The target was a nucleotidyltransferase domain-containing protein from an Acidobacteriota bacterium.

Target sequence: MKKNAKEIQSLCRQIVENFNPQKIILFGSHAYGKPNEDSDVDLLVIMPFEGDNAYKGVEILLSLKTKIPLDLLVRTSEQVGARIEMEDFFMREIMEQGKVLYESDNARMG

Starting antibody Fv, with heavy (HC) and light (LC) chains each numbered sequentially: VH: QVQLQHSGGGLEQPGGSLRISCAASGFTFSLYGISWVRQAPGKGLQWVSTIWLSGSDTHYADSVRGRFTVSRDTSKNMVYLQMNSLRVEDTALYYCVKDDEYDDFWGQGTLVTVSS VL: DIQMTQSPATLSVSPGETVTLSCRASQSGVSYLAWYRHKAGQAPMILVSGYDRRASGAPARFSGSGYGTEFTLTITSLQSEDFAVYYCLQQYGDTVTFGQGTKVEVK

Folding the sequences together gives this model.
């Protein structure tokens, strides 16, 4: 099923309400590719947190009311910065070509 | 309770400019997209523009792209539609709309009249 | 862009009747579909979203249906407030389009 802007923004809203992230970025086929019925919506959530990335990702996924296939990455701003300094092509593509869906006012200042 | 209070409508000449605005209350403004929809006299509803949670994520109908600019100020709970190079066919009642996948909410509209 | 054609253009009916309104897309690819009631002098009111989900403020007599390019709104047991103009709205990617409207008037 092809996802529309309203569905993607609804996911974004749910994440913001429950986790207060610094930034949410849409990447992959829904941002710069040609999505099909089976394409996941790919989101990077940038926020402060402690512990394992995968556990935080599962915590966020379990909180969402959605039928959309979703691939969710959760990173701290420090983790993103470190990957950019290492010239990680995957993270660089997301930050350069991804579509910013949400950015907090605090993220702009910090 | 959700409110969308319009302002800024009025009369302009073709080629002129006008800014209309919408003040939001009763919901967390920063979490919702806002759309502008208009209705010309005797015509149906026409989508004009949408601004999403990211204030840079903006979209326009072909008929207004390049002439109209939508923006938002989350500190003031305001959405603006800057209308430049106005044409007679832009005459309409302009609604701002709280975008929600399931349950949107519409303001009462503000009238923009473009005539010489 | 996808154009939405509504039919009939006008419908003359009596209170208590059941009616079905149609909306046809000019091509496939509609990814969101909603129905609105617009009474003169008032802002439009959403009735159905996501093809068949009744909006929280909409009376139970409204139901939506459809797939592909053909969509319908059914109103059972028409009430006095239902004599109004009805619009379908579609979204494809970032572009939104309304149908031209169906006027439902008292016979």
């Amino acid at each position: 099923m092809k996802k529309n802007a309203k569905e993607i923004q609804s996911l974004c809203r749910q994440i913001v309400e429950n986790f207060n992230p610094q930034k949410i970025i849409l990447f992959g086929s829904h941002a710069y590719g040609k999505p099909n019925e089976d394409s996941d919506v790919d989101l990077l959530v940038i926020m402060p947190f402690e512990g394992d990335n995968a556990y935080k990702g599962v915590e966020i996924l379990l909180s969402l009311k959605t039928k959309i296939p979703l691939d969710l990455l959760v990173r701290t701003s420090e983790q993103v910065g470190a990957r950019i300094e290492m010239e990680d092509f995957f993270m660089r593509e997301i930050m350069e070509q991804g579509k910013v869906l949400y950015e907090s006012d605090n993220a702009r200042m910090g | 309770q959700v409110q969308l209070q319009h302002s800024g409508g009025g009369l302009e000449q073709p080629g002129g400019s006008l800014r209309i605005s919408c003040a939001a209350s009763g919901f967390t403004f920063s979490l919702y997209g806002i759309s502008w929809v208009r209705q010309a006299p005797g015509k149906g509803l026409q989508w004009v523009s949408t601004i999403w949670l990211s204030g840079s994520d903006t979209h326009y109908a072909d008929s207004v792209r390049g002439r109209f600019t939508v923006s938002r100020d989350t500190s003031k709970n305001m959405v603006y539609l800057q209308m430049n190079s106005l044409r007679v066919e832009d005459t309409a009642l302009y609604y701002c709309v709280k975008d929600d996948e399931y349950d949107d909410f519409w303001g009462q509209g503000t009238l923009v009249t473009v005539s010489s | 862009d996808i154009q939405m054609t509504q039919s009939p253009a006008t419908l003359s009916v009596s209170p208590g009747e059941t009616v079905t309104l149609s909306c046809r897309a000019s091509q496939s690819g509609v990814s969101y579909l909603a129905w609105y009631r617009h009474k003169a002098g008032q802002a439009p009111m959403i009735l159905v979203s996501g093809y068949d989900r009744r909006a929280s403020g909409a009376p139970a007599r409204f139901s939506g249906s459809g797939y592909g390019t053909e969509f319908t709104l059914t109103i059972t047991s028409l009430q006095s407030e239902d004599f109004a103009v009805y619009y379908c709205l579609q979204q494809y990617g970032d572009t939104v389009t309304f149908g031209q409207g169906t006027k439902v008037e008292v016979k």

All structures and binding outcomes described here were computed by a predictive model rather than measured.

## Variant 1: HC 53 and LC 92

Carrying HC L53→Y + LC Y92→R, the binder was predicted to be far weaker than the starting design, which remained the current lead. HC L53, in CDR-H2, had grazed target Q9, C12 and L101, while LC Y92, in CDR-L3, had no stable contact. The variant could not be placed reliably on the target. The larger ring may have crowded the surface, but the added arginine could also have been responsible.

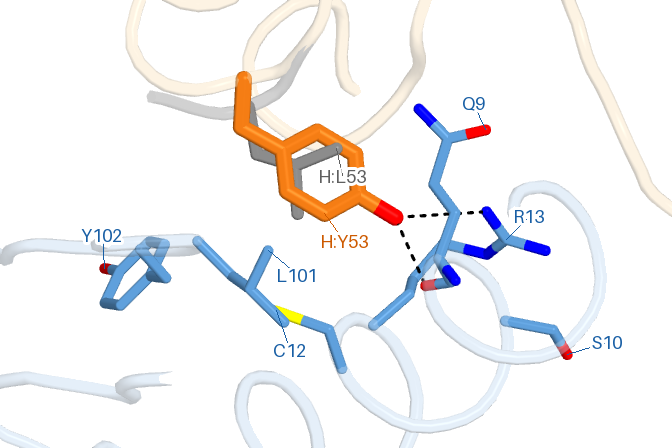
HC L53→Y near target Q9, C12 and L101, with the old side chain in gray, the new one in orange and target residues in blue. In every panel, a dashed line is a polar contact in that particular model; only those that persist from model to model count as bonds in the text.

## Variant 2: LC 92 and 94

If LC Y92→I + LC D94→N were adopted, the current lead would be roughly matched in predicted binding, so it was retained. In CDR-L3, I92 still made no lasting contact, and N94 brushed target A5 and K99 as the aspartate had. LC Q91 gained a hydrogen bond to target K6 and LC G93 a backbone bond to target A5, while LC S31 stopped packing against target N4.

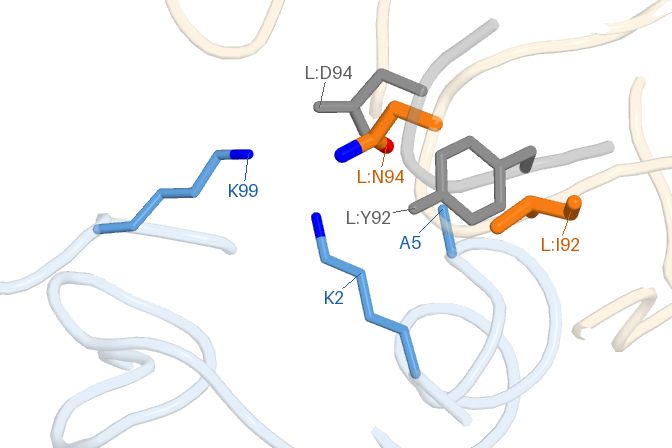
LC Y92→I + LC D94→N, shown with target K2, A5 and K99.

## Variant 3: LC 92

Against the target, LC Y92→W made for an essentially unchanged binder in the model and was not kept. Neither ring engaged the target consistently, suggesting that this position lay outside the working interface.

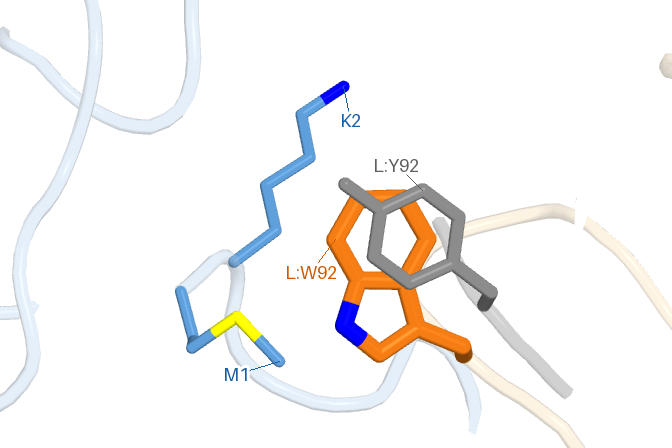
LC Y92→W, shown with target M1 and K2.

## Variant 4: HC 57 and 101

With HC D57→Y + HC E101→R, the binder was predicted to be weaker than the current lead. In CDR-H2, Y57 rested against target K99 and L101 but gave up the aspartate's salt bridge to K99. In CDR-H3, E101 had hydrogen-bonded to target S10 while lying near the like-charged target E7. Arginine might have relieved that repulsion, yet it only skimmed target K6, E7, S10 and K65. The lost polar bonds plausibly outweighed the new packing.

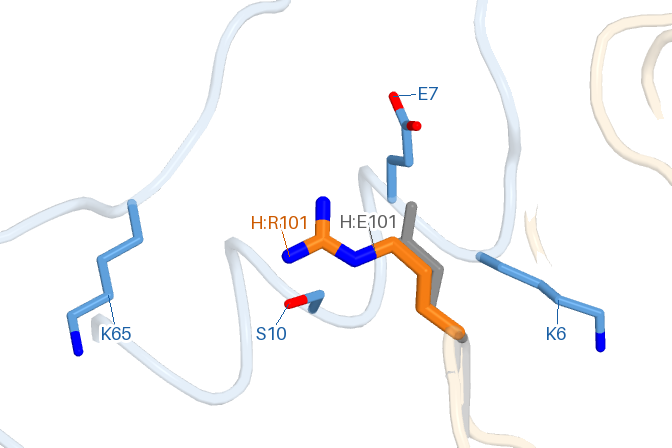
HC E101→R, shown with target K6, E7, S10 and K65.

## Variant 5: HC 32 and 57

Adopting HC Y32→I + HC D57→A would have left the current lead much the better binder, according to the prediction. HC Y32, in CDR-H1, had lain against target R13, and HC D57 had paired with target K99. With both the ring and the charge gone, no dependable binding arrangement emerged, and the two losses could not be separated.

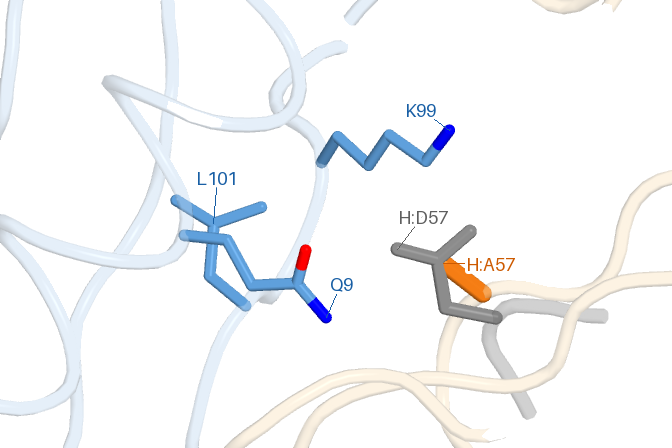
HC D57→A, shown with target Q9, K99 and L101.

## Variant 6: HC 54

HC S54→T made for a better predicted binder and became the current lead. The CDR-H2 serine had contacted target L101, whereas threonine settled against the neighbouring V100. Threonine retains the hydroxyl and adds a methyl group, which probably suited this nonpolar stretch of target strand.

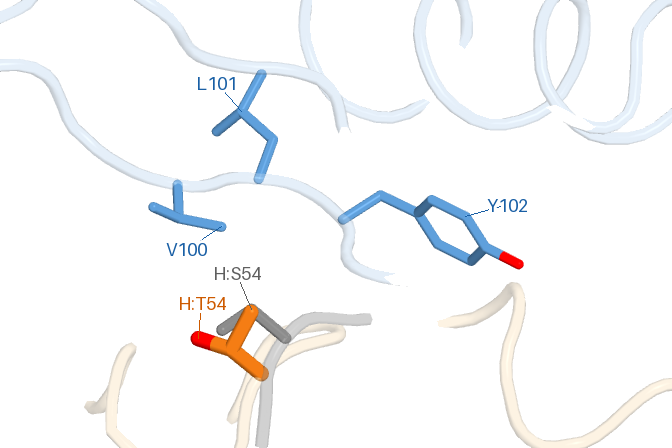
HC S54→T, shown with target V100, L101 and Y102.

## Variant 7: HC 31 and 32

Carrying HC L31→T + HC Y32→N, the binder was expected to be far weaker than the current lead. In CDR-H1, L31 had covered target R13, V16 and E17 and made a backbone hydrogen bond to R13, which Y32 also touched. The model found no convincing complex, perhaps because two small polar residues could not cover this face of the helix.

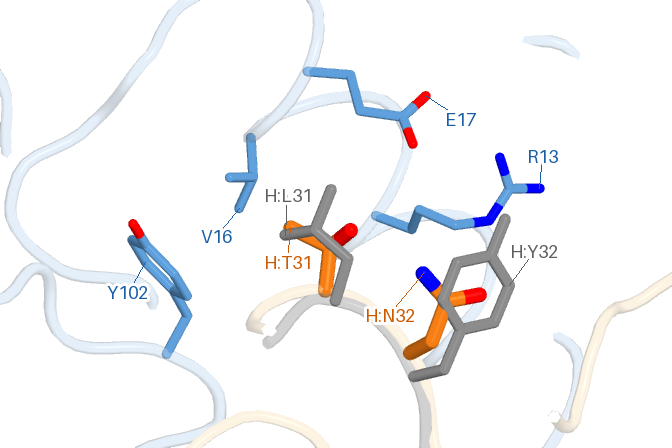
HC L31→T + HC Y32→N, shown with target R13, V16, E17 and Y102.

## Variant 8: HC 32 and 53

If HC Y32→N + HC L53→V were introduced, the current lead would remain far ahead in predicted binding. The pair removed the ring beside target R13 and shortened a side chain lying loosely against target Q9, C12, L101 and Y102. Placement was again uncertain. Recurring losses implicated HC Y32, although it had not yet been changed alone.

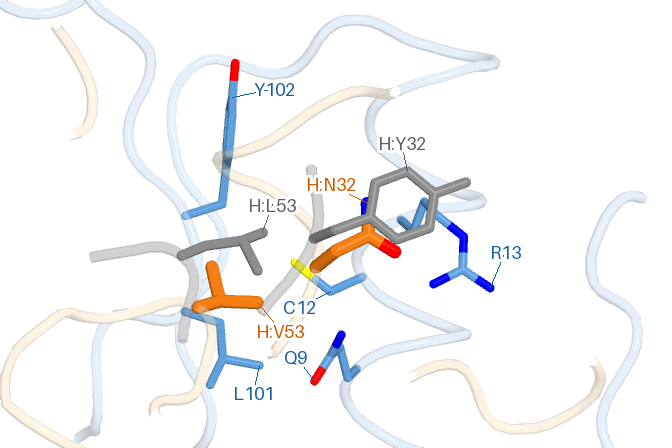
HC Y32→N + HC L53→V, shown with target Q9, C12, R13, L101 and Y102.

## Variant 9: HC 99

Against the target, HC D99→W made for a far worse binder in the model. The CDR-H3 aspartate had formed a salt bridge with target K6, and the variant had no well-defined bound position. Tryptophan both removed the charge and added a large, rigid ring that may not have fitted.

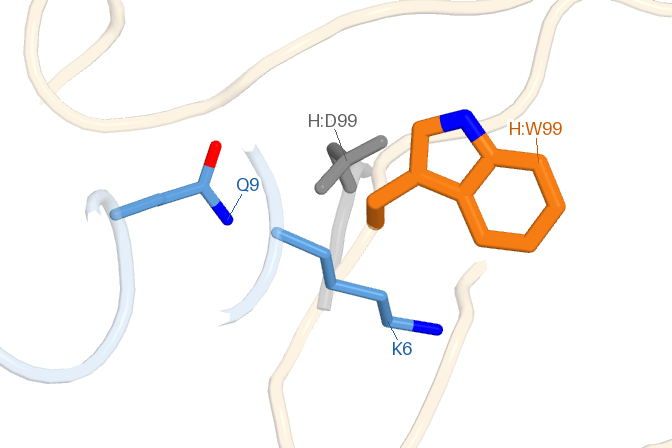
HC D99→W, shown with target K6 and Q9.

## Variant 10: LC 94

With LC D94→P, the binder was predicted to be weaker than the current lead. The aspartate had only grazed target A5, and proline made no persistent contact. So small a change in contacts hardly explained the result, though proline may have constrained CDR-L3 unfavourably.

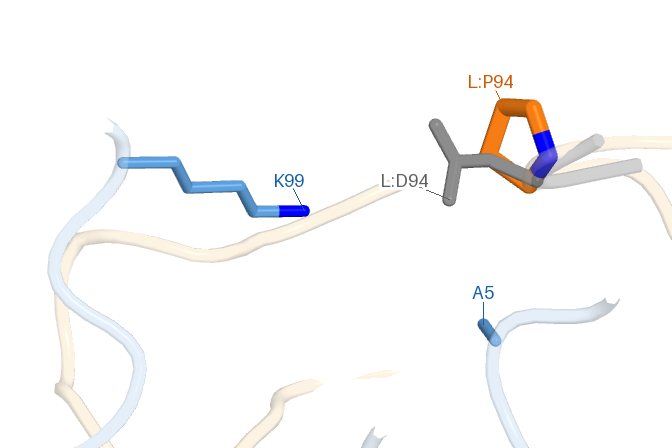
LC D94→P, shown with target A5 and K99.

## Variant 11: LC 31

Had LC S31→W been adopted, the current lead would have been much the stronger predicted binder. This CDR-L1 serine had made a backbone hydrogen bond to target N4, and with tryptophan the complex could not be modelled with confidence. Since a backbone bond needs no particular side chain, the ring's bulk was a plausible cause.

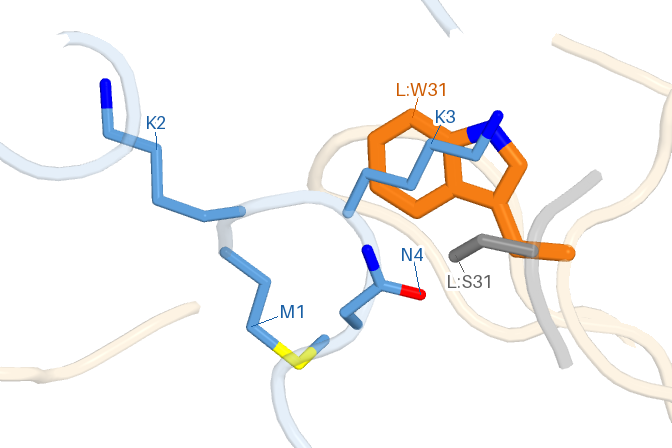
LC S31→W, shown with target M1, K2, K3 and N4.

## Variant 12: HC 53 and 101

HC L53→P + HC E101→D made for a worse predicted binder. The shorter D101 left target E7, met target K6 and hydrogen-bonded to target S10, an apparently favourable exchange. However, P53 kept only a glancing contact with target Q9, and HC T54 lost target V100. Proline may have drawn CDR-H2 away from the strand, although neither swap was tested alone.

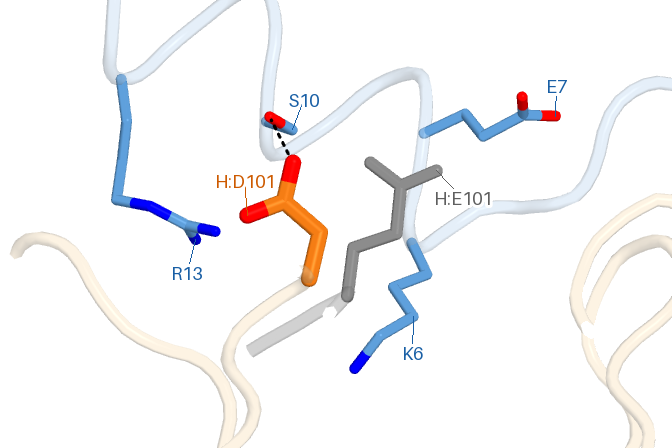
HC E101→D, shown with target K6, E7, S10 and R13.

## Variant 13: HC 53 and LC 91

Carrying HC L53→D + LC Q91→K, the binder was predicted to be far weaker than the current lead, and its position on the target was unresolved. Aspartate brought charge to the largely nonpolar patch around target C12 and L101. Lysine replaced a CDR-L3 glutamine that had lain against target N4 and K6, inviting repulsion from the latter. Either mismatch might have sufficed.

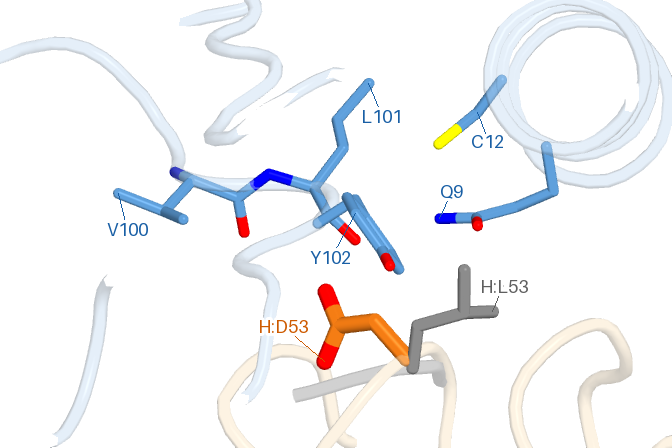
HC L53→D, with the variant laid onto the earlier design's pose, shown with target Q9, C12, V100, L101 and Y102.

## Variant 14: HC 32

If HC Y32→T were made, the current lead would be by far the better binder in the model. This single swap removed the ring beside target R13 and left no credible docked structure. An aromatic face can lie along an arginine side chain, and its absence could also account for the earlier losses with isoleucine and asparagine.

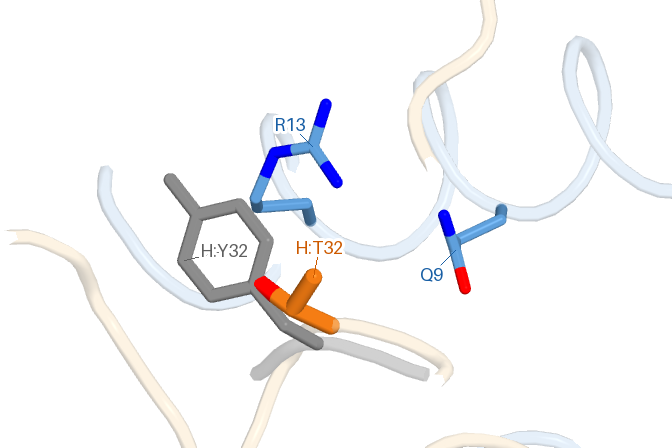
HC Y32→T, shown with target Q9 and R13.

## Variant 15: LC 32

Against the target, LC Y32→P made for a worse predicted binder. The CDR-L1 tyrosine had leaned on target K6, whereas proline only brushed target N4 and E7. The long lysine side chain probably benefited from aromatic cover.

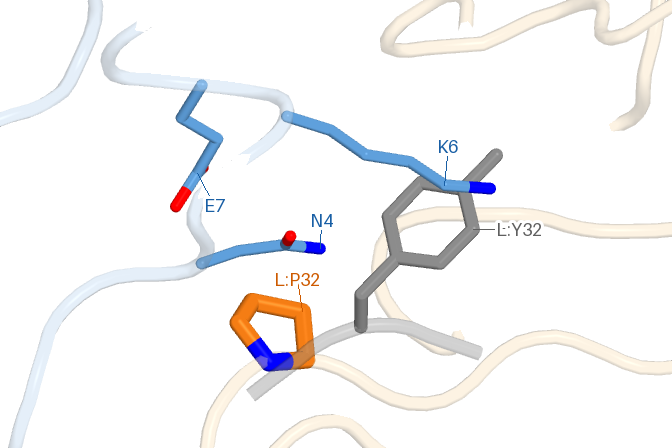
LC Y32→P, shown with target N4, K6 and E7.

## Variant 16: HC 99 and LC 93

With HC D99→L + LC G93→Y, the binder was predicted to be stronger, and this variant became the current lead. The binding orientation shifted. HC 99 gave up its salt bridge to target K6, and the backbones of L99 and HC G33 now hydrogen-bonded to target Q9. In CDR-L3, where glycine had skimmed target M1, N4 and A5, Y93 lay against target P35 and hydrogen-bonded to its backbone. HC E101 also moved away from target E7.

Neither swap could be credited alone. The salt bridge was nevertheless dispensable in this setting, suggesting that bulk had contributed to the earlier loss with HC D99→W.

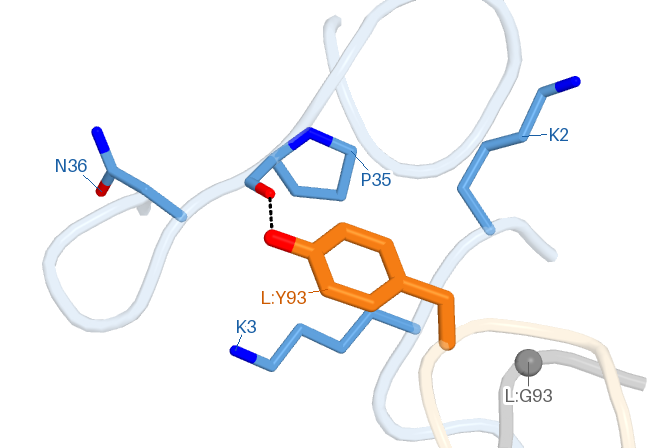
LC G93→Y, shown with target K2, K3, P35 and N36.

## Variant 17: HC 56 and LC 32

If HC S56→Y + LC Y32→W were adopted, the current lead would be outperformed in predicted binding, so both swaps were carried forward. In CDR-H2, serine had scarcely reached target K99 and V100, whereas Y56 spread across target L26, K99 and L101. LC W32 preserved the aromatic cover of target K6 but lost a hydrogen bond to it. Target M1 passed from HC W52 and D57 to LC Y93. The broader nonpolar contact at HC 56 was a plausible source of the gain, though it was not isolated.

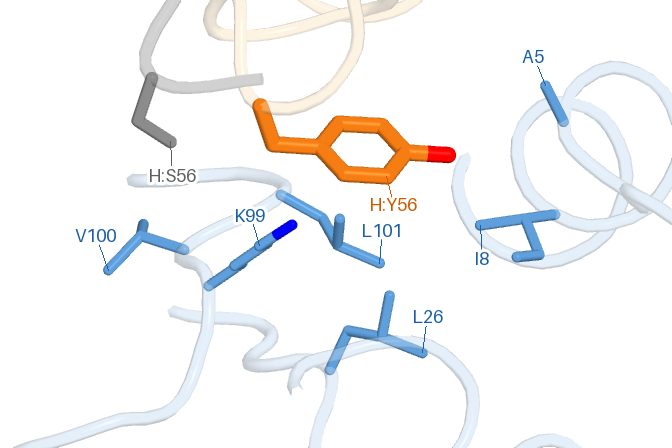
HC S56→Y, shown with target A5, I8, L26, K99, V100 and L101.

## Variant 18: HC 30 and 31

HC S30→A + HC L31→G made for a far worse predicted binder. In CDR-H1, position 30 touched the target only lightly before and after. L31, however, had covered target R13, V16 and Y102, while glycine merely grazed target Q9. HC Y102 also lost its hydrogen bond to target K67, and LC Y93 its contact with target M1. Removing the leucine side chain seemed the likelier cause.

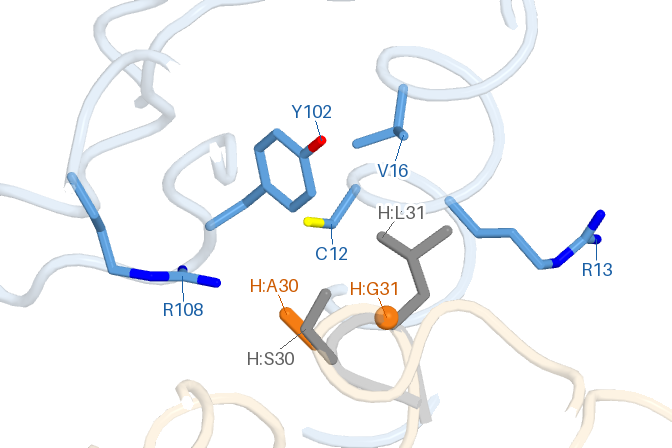
HC S30→A + HC L31→G, shown with target C12, R13, V16, Y102 and R108.

## The resulting design and the target's preferences

The best design was variant 17, combining HC S54→T + HC S56→Y + HC D99→L + LC Y32→W + LC G93→Y. It was predicted to bind far better than the starting design, with a confidently modelled interface.

Final sequence: VH: QVQLQHSGGGLEQPGGSLRISCAASGFTFSLYGISWVRQAPGKGLQWVSTIWLTGYDTHYADSVRGRFTVSRDTSKNMVYLQMNSLRVEDTALYYCVKLDEYDDFWGQGTLVTVSS VL: DIQMTQSPATLSVSPGETVTLSCRASQSGVSWLAWYRHKAGQAPMILVSGYDRRASGAPARFSGSGYGTEFTLTITSLQSEDFAVYYCLQQYYDTVTFGQGTKVEVK

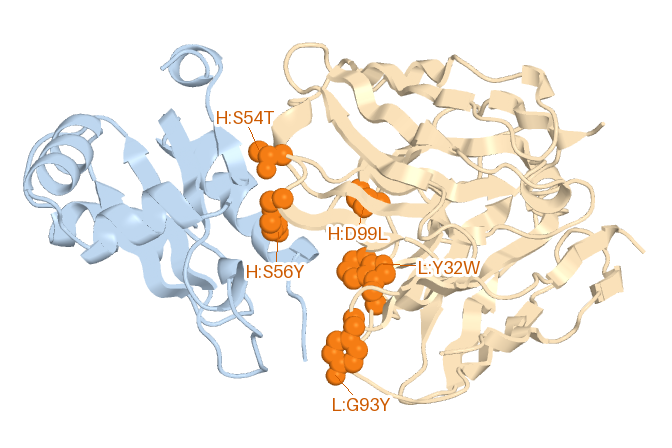
The whole final complex, with the target in pale blue, the binder in pale orange and side chains that differ from the start as orange spheres.

Along the target's N-terminal helix, the predictions favoured aromatic and nonpolar cover: tyrosine at HC 32 against R13, leucine at HC 31 against R13 and V16, and an aromatic ring at LC 32 against K6. HC W52, never varied, lay across target A5, K6 and Q9, while the backbones of HC G33 and L99 hydrogen-bonded to Q9.

On the target's strands, they favoured leucine at HC 53 and tyrosine at HC 56, both against L101, with threonine at HC 54 hydrogen-bonding to the V100 backbone. At the margins, LC Y93 finally rested on target M1 and K2, and HC E101 and Y102 engaged target K67, although E101 again lay near the like-charged target E7. LC 92 offered little to gain.

The predictions disfavoured losing the ring at HC 32, tryptophan at HC 99 or LC 31, and proline at LC 32 or LC 94. Shrinking HC L31 or replacing HC L53 also fared poorly, though only in paired swaps. Overall, the model favoured a binder that covered the helix and strands with well-fitted nonpolar side chains, supported by backbone hydrogen bonds.